# An antibody against a MalT-like TPR domain

The surface we are looking at is mostly helical, with a run of acidic side chains, several aromatic rings and some adjoining loop. It belongs to a MalT-like TPR region domain-containing protein from Pseudomonadota, and an antibody Fv covers it.

Target sequence: MTPPSLQMDDAVYERLNKLCEAGNQAVAEKRFDAAVTCFNDAWEWVPEPKKDWEASTWILTAIGDCYFRLRDLKSARPVLEYALRCPGGPGNAFVHLRLGQVLLDLGERDAAADELMHAYKGGGAELFAEDDPKYLAFLATRAQL

Starting Fv: VH: EVQLQQSGAELVKAGASVKLSCPASGLFFRFYSSHWVKQRPEQGLEWIGRIEHLRGVTKFDPKFQGKATITADTSSNTAYLQLSSLTSEDTAVYYCARRSGNSFLYWGQGTTLTVSS VL: DIQMTQSSSSFSVSLGDRVTITCKATEDIYKSVAWYQQKPGSAPRLLISGASTLRTGVPSRFSGSGSGKDYTLSITSLQTEDVATYYCQQAYDYPVTFGGGTKLEIK

Co-folded model of the target and the binder:
């Protein structure tokens, strides 16, 4: 869905969707390096100002998720932080989850707790179920769940 | 508003190398790509290549592989184009540009490179 | 690689004319075409993106159309400030390629 004040060119939207579909397929096949390439190609297609599009949130989240799964935490962090500044980013439970996990693994424990709590409030324990149990366990040491 | 303020004109001898710069304004430099475009006197536009600032990953037109090197420095928000083994064919204006969708919306003012023999 | 061909390198035109510049791609580029105006000493200026989307601040006498491999930039009621060179460009696939340019000259 485009922002109310912005219209994306149909040709651009179609290409973004195709590139994101290819990226999602690569993720399903656990080819996270290939997925990052697809999503970065999609990011090239986002019109200026990039920060104003819901598509930016989707694409940046996908890139950050792929970097997290590749264990490239230093690349994942800034991408996920930027996603939180795009439409639909603030309060998005999955973005908060991945950023919190990245922060914890980088040793930023207080910031990690804050992000993981946003994720938990938005998605509950089920949101954590597909990942290492250490993240929910850590949150439980910081908050009454 | 993005502003791309390119470095000034260069006069360089054949056989040497040159490094052209494209400083950009803005907090989000590392999430963009910089594109470089060549225009010889009285001739058309040729895309050289681009760099993704965050990953440092490049793509080039095959005609420029071995001639051009593209780098970016996220600490100074600057993209660079280096040209090696300069010849008279390298005399041109070089533009940096930013992609928006399927087009280049923001262009630098261009840097004129003159290669003397 | 996708090549872009503009049919004419120059046109001699009169003020008030309707001018049509054609660009042909070697492959389908799905309307991923941009048109630029360039005046001597200046960087190219984006006029049209996505084959037909007019950029903010570009006069409404400019329009773009086309699909598949064939694309057109039109200028209705030509003005003196429209004297420039016009380029088409595709960025559907890398490498990015431009047409050879079409220079408009007032007779």
């Amino acid at each position: 869905m485009t922002p109310p004040s912005l219209q994306m060119d149909d040709a651009v939207y179609e290409r973004l969707n195709k590139l994101c579909e290819a990226g999602n397929q690569a993720v399903a096949e656990k080819r996270f390096d290939a997925a990052v390439t697809c999503f970065n190609d999609a990011w090239e297609w986002v019109p200026e100002p990039k920060k104003d599009w819901e598509a930016s949130t989707w694409i940046l989240t996908a890139i950050g998720d792929c970097y997290f799964r590749l264990r490239d935490l230093k690349s994942a962090r800034p991408v996920l932080e930027y996603a939180l500044r795009c439409p639909g980013g603030p309060g998005n439970a999955f973005v908060h989850l991945r950023l919190g996990q990245v922060l914890l693994d980088l040793g930023e424990r207080d910031a990690a707790a804050d992000e993981l709590m946003h994720a938990y409030k938005g998605g509950g324990a089920e949101l954590f179920a597909e990942d290492d149990p250490k993240y929910l366990a850590f949150l439980a040491t910081r908050a009454q769940l | 508003e993005v502003q791309l303020q390119q470095s000034g004109a260069e006069l360089v001898k054949a056989g040497a190398s040159v490094k052209l710069s494209c400083p950009a304004s803005g907090l989000f430099f590392r999430f963009y790509s910089s594109h470089w475009v060549k225009q010889r006197p009285e001739q058309g536009l040729e895309w050289i290549g681009r760099i993704e600032h965050l990953r440092g990953v490049t793509k080039f037109d095959p005609k420029f592989q071995g001639k051009a090197t593209i780098t970016a420095d996220t600490s100074s928000n600057t993209a660079y184009l280096q040209l090696s083994s300069l010849t008279s064919e390298d005399t041109a204006v070089y533009y940096c540009a930013r992609r928006s969708g399927n087009s280049f919306l923001y262009w630098g003012q261009g840097t004129t490179l003159t290669v003397s023999s | 690689d996708i090549q872009m061909t503009q049919s004419s390198s120059s046109f001699s035109v009169s003020l008030g004319d309707r001018v049509t510049i054609t660009c042909k791609a070697t492959e389908d580029i799905y309307k991923s075409v941009a048109w630029y105006q360039q005046k001597p000493g200046s960087a190219p200026r984006l006029l049209i993106s996505g084959a037909s989307t007019l950029r903010t601040g570009v006069p409404s006498r400019f329009s773009g159309s086309g699909s598949g491999k064939d694309y057109t930039l039109s200028i209705t009621s030509l003005q003196t400030e429209d004297v420039a060179t016009y380029y088409c460009q595709q960025a559907y696939d890398y490498p990015v390629t431009f047409g050879g340019g079409t220079k408009l000259e007032i007779k």

Every structure and binding verdict here comes from computation rather than experiment. Numbering runs sequentially along each chain. Antibody residues are marked heavy or light, and all others are the target's. Each round mutates the best design so far, which we call the template.

## The first heavy loop and its surroundings

Round 1 combines heavy F31Y with light A91Y. Heavy Phe31 lies against Trp43, Pro78, Val79 and Tyr82, with a backbone hydrogen bond to Trp43, while light Ala91 grazes Trp45. The modelled interface deteriorates sharply, and we keep the template. No reliable pose emerges. A hydroxyl in a hydrophobic patch could be responsible, as could a large ring replacing a methyl group.

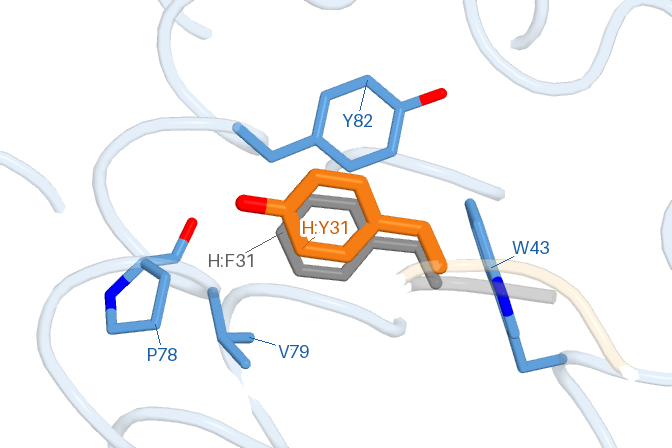
Heavy F31Y is overlaid on the template's pose beside Trp43, Pro78, Val79 and Tyr82, with the old side chain gray, the new one orange and target residues blue. Here and below, any dashes link polar atoms that lie close in one sampled model; only those that persist from model to model count as bonds in the text.

Round 2 tries heavy R30K, where the arginine rests on Pro78. This is expected to help, and it becomes the template. The lysine keeps the positive charge but only brushes Pro78, so the contacts do not explain the gain.

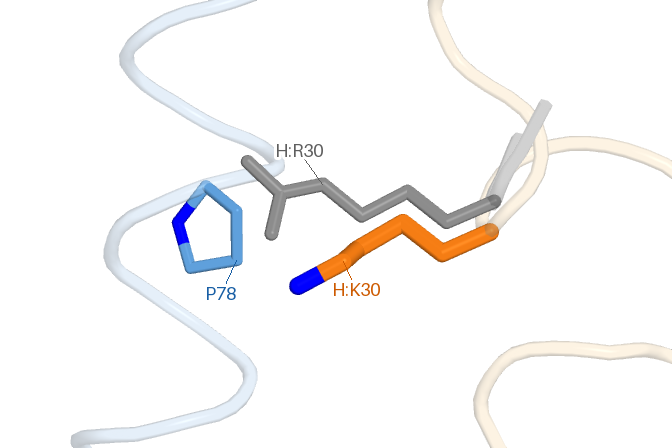
Heavy R30K is shown next to Pro78.

## Around the acidic stretch

Round 3 brings heavy S34T, E52Y and S100D. Heavy Ser34 has no lasting target contact. Heavy Glu52 sits against Asn40, and started out near the like charge of Asp41. Heavy Ser100 touches Glu48 and hydrogen-bonds to its backbone. The modelled interface improves, and we carry all three forward.

Heavy Tyr52 now lies against Asn40 and Glu44 and hydrogen-bonds to Asp41. Heavy Asp100 keeps the serine's contacts, and heavy Thr34 stays out of contact. Elsewhere, heavy Arg55 gains a salt bridge with Asp72, while heavy Arg50 loses one with Glu44. Trading repulsion for a hydrogen bond is a plausible explanation, though no mutation is isolated here.

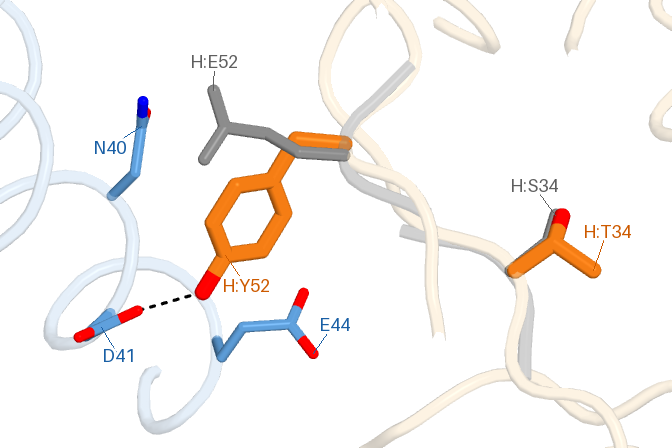
Heavy E52Y and S34T are shown with Asn40, Asp41 and Glu44.

Round 4 pairs heavy K30R with heavy L54K. Heavy Lys30 now touches Pro78, and heavy Leu54 rests on Ser75. We expect a much weaker binder, so neither is kept. The complex cannot be placed with confidence. Since earlier modelling tolerated the arginine, the new charge at heavy 54 is the likelier suspect.

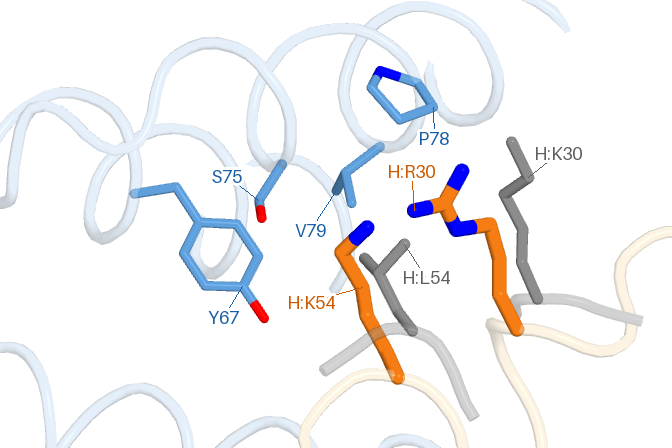
Heavy L54K and K30R appear with Tyr67, Ser75, Pro78 and Val79.

## The third loops, near Trp45 and Glu48

Round 5 tests light A91R alone, at the alanine that skims Trp45. It is expected to hurt badly, and the template stands. There is no dependable pose to inspect. Together with the earlier tyrosine, this suggests too little room for a large side chain.

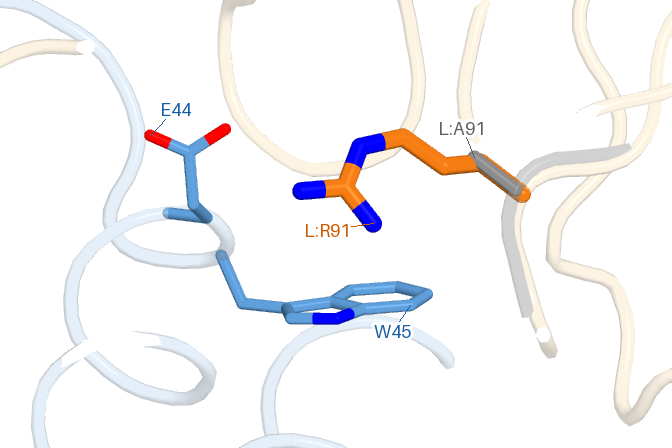
Light A91R is overlaid on the template's pose near Glu44 and Trp45.

In round 6, heavy D100W replaces the aspartate that touches Glu48 and bonds to its backbone. The modelled interface deteriorates severely, and we drop the mutation. The docking becomes uncertain. Serine and aspartate both make that bond, so this spot probably needs something small and polar.

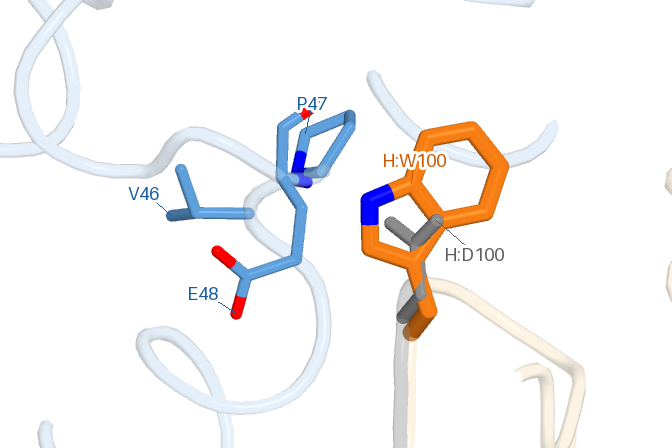
Heavy D100W is drawn with Val46, Pro47 and Glu48.

## The helix from Ser75 to Tyr82

Round 7 makes heavy F28V, heavy L54Y and light T53I. Heavy Phe28 leans on Tyr82, heavy Leu54 on Ser75, and light Thr53 has no stable partner. The result is expected to be a far weaker binder and is set aside.

Yet heavy Val28 still touches Tyr82, and light Ile53 reaches Asp9. Heavy Tyr54 contacts Ser75 and Pro78 and hydrogen-bonds to the backbone of Lys74 and Ser75. These contacts do not account for the decline, and we learn that adding contacts need not improve a prediction.

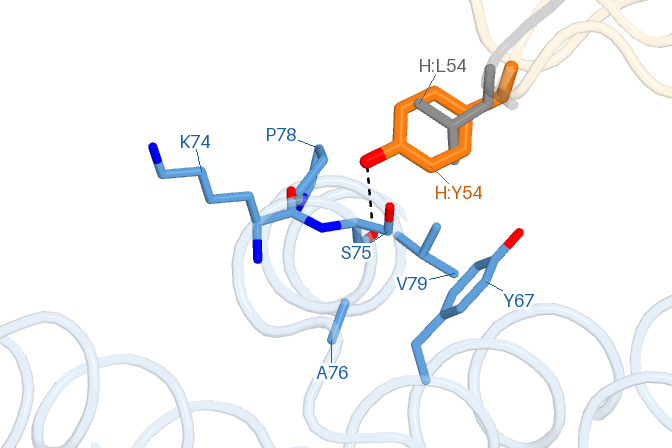
Heavy L54Y is shown among Tyr67, Lys74, Ser75, Ala76, Pro78 and Val79.

## Glu44 and its neighbours

Round 8 combines heavy S33A, heavy R99M and light A91V. Heavy Ser33 hydrogen-bonds to Glu44, heavy Arg99 lies against that same glutamate, and light Ala91 grazes Trp45. Together they are expected to hurt greatly, so the template is unchanged. No convincing pose remains. Stripping a hydroxyl and a positive charge from around Glu44 may leave its carboxylate poorly satisfied.

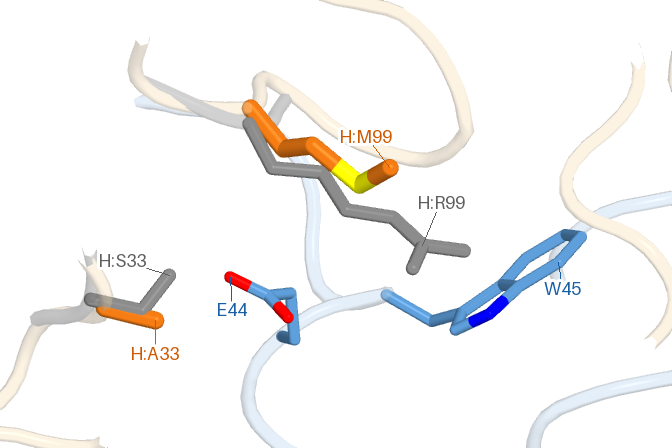
Heavy R99M and S33A appear beside Glu44 and Trp45.

Round 9 is heavy Y52S, at the tyrosine that spans Asn40 and Glu44 and bonds to Asp41. We expect a much weaker binder and retain the tyrosine. The variant has no trustworthy pose. Serine offers a hydroxyl too, so the ring's reach and packing probably matter.

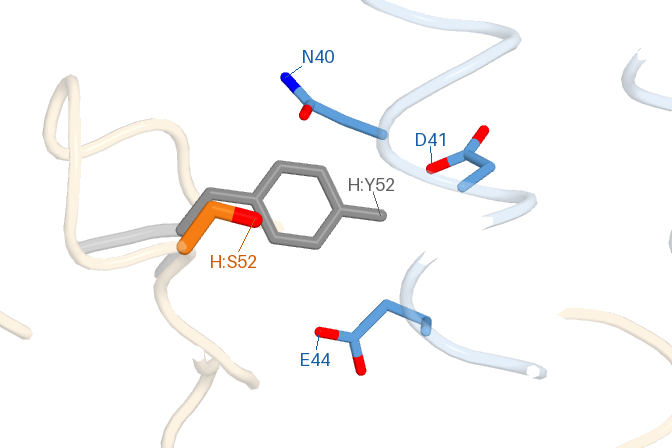
Heavy Y52S is shown with Asn40, Asp41 and Glu44.

Round 10 changes heavy Ser33, a hydrogen-bond partner of Glu44, through S33K. The modelled interface deteriorates drastically, and the serine stays. The Fv finds no well-defined placement. Lysine complements the target's charge, but it is probably too long where a short hydroxyl already reaches.

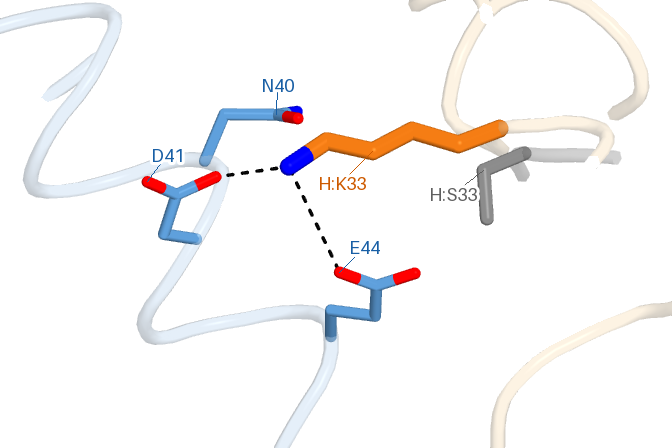
Heavy S33K is drawn near Asn40, Asp41 and Glu44.

Round 11 takes light A91V by itself, again at the alanine skimming Trp45. This is expected to help, giving us a new template. The valine still only brushes Trp45, while heavy Asn102 gains contact with Val12 and light Ser32 eases off Trp45. A modest increase in bulk may settle the neighbouring loops. The result also points to the heavy mutations as the trouble in round 8.

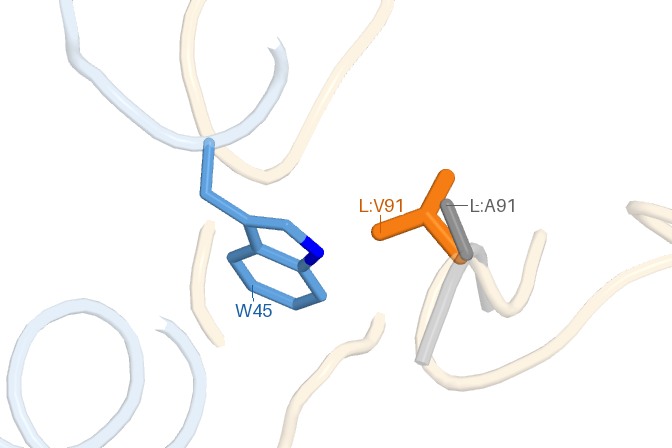
Light A91V is shown beside Trp45.

## The second heavy loop, near Tyr67

Round 12 joins heavy R55K and V57I. Heavy Arg55 touches Tyr67, Asp72 and Ser75 and forms a salt bridge with Asp72, whereas heavy Val57 makes no sustained contact. The variant is expected to be a stronger binder, and both mutations enter the template.

Heavy Lys55 preserves the salt bridge and the packing on Tyr67 and Ser75, although heavy Leu54 leaves Ser75. Heavy Ile57 lightly touches Val36, Thr37, Asn40 and Tyr67. Its extra reach may contribute, but we cannot divide the credit.

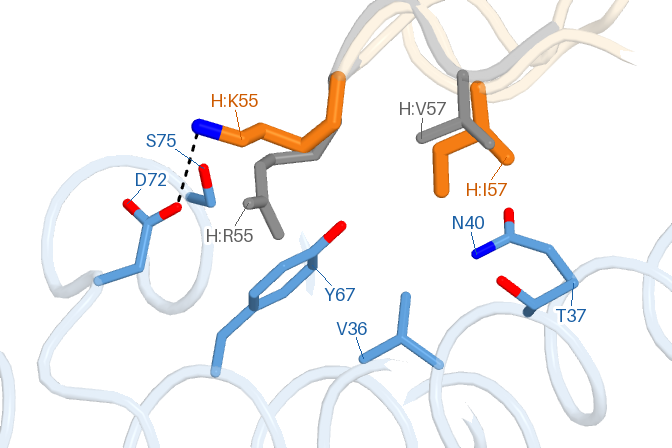
Heavy R55K and V57I appear with Val36, Thr37, Asn40, Tyr67, Asp72 and Ser75.

Round 13 applies heavy I57T to the isoleucine making those light contacts. The modelled interface deteriorates, so isoleucine stays. Threonine, like valine before it, has no steady contact, suggesting that a longer hydrophobic side chain suits this position.

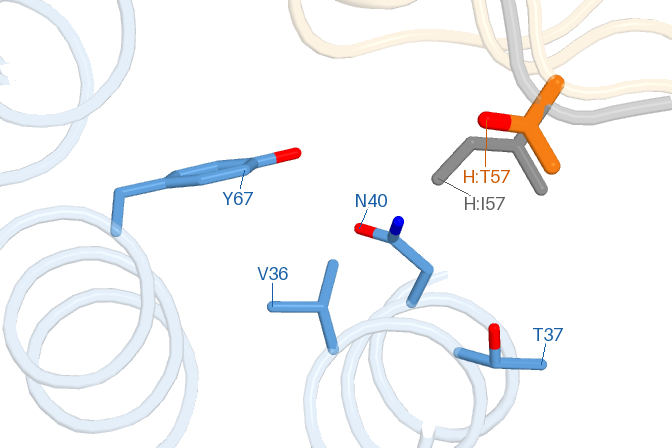
Heavy I57T is shown with Val36, Thr37, Asn40 and Tyr67.

## The edges of the site

Round 14 combines heavy Y32F, light S32N and light Y94E. Heavy Tyr32 rests on Glu48 and Lys50 and hydrogen-bonds to Glu48. Light Ser32 grazes Trp45, and light Tyr94 now just brushes Asp41 and Glu44. Predicted binding is about the same, and we keep the template.

Heavy Phe32 retains only Lys50, and light Glu94 has no lasting contact. Meanwhile, light Asn32 meets Ala11 and Trp45, and light Val91 settles against Trp45. Gains and losses may cancel.

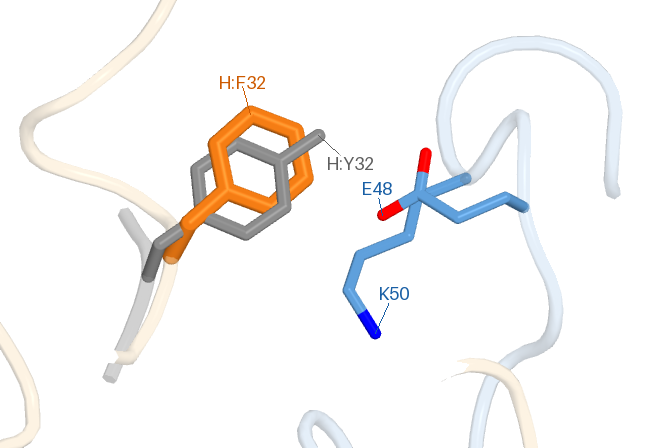
Heavy Y32F is drawn with Glu48 and Lys50.

## What this target wants

The best design is the template from round 12, carrying heavy R30K, S34T, E52Y, R55K, V57I and S100D, plus light A91V. Its interface is confidently modelled, and it is expected to be a far stronger binder than the start.

Final Fv: VH: EVQLQQSGAELVKAGASVKLSCPASGLFFKFYSTHWVKQRPEQGLEWIGRIYHLKGITKFDPKFQGKATITADTSSNTAYLQLSSLTSEDTAVYYCARRDGNSFLYWGQGTTLTVSS VL: DIQMTQSSSSFSVSLGDRVTITCKATEDIYKSVAWYQQKPGSAPRLLISGASTLRTGVPSRFSGSGSGKDYTLSITSLQTEDVATYYCQQVYDYPVTFGGGTKLEIK

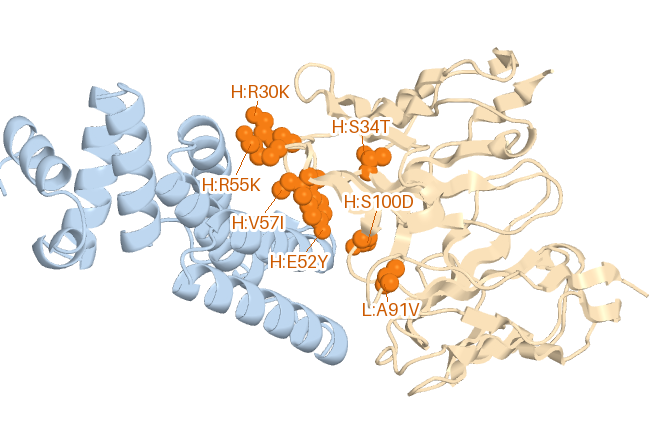
The whole final complex shows the target in pale blue, the binder in pale orange and the side chains that differ from the start as orange spheres.

The predictions favor meeting the acidic stretch with well-fitted polar partners: heavy Ser33 and His35 at Glu44, heavy Arg99 alongside, and heavy Arg50 and Tyr52 at Asp41. They favor a small polar residue at heavy 100 for the Glu48 backbone, a positive charge at heavy 55 for Asp72, isoleucine at heavy 57 and valine at light 91.

The preferred model also keeps heavy Phe28 and Phe31 on the patch around Tyr82, heavy Tyr32 on Glu48, and heavy Asn102 against Val12 and Trp45. Light Tyr92 and Asp93 hold Arg15.

The predictions argue against large side chains at heavy 33, heavy 100 and light 91, and against shortening heavy 52 or 57. Replacing heavy Leu54 also looks risky, although it was never tested alone. Even on this acidic surface, they favor positive charge only where it has room to fit.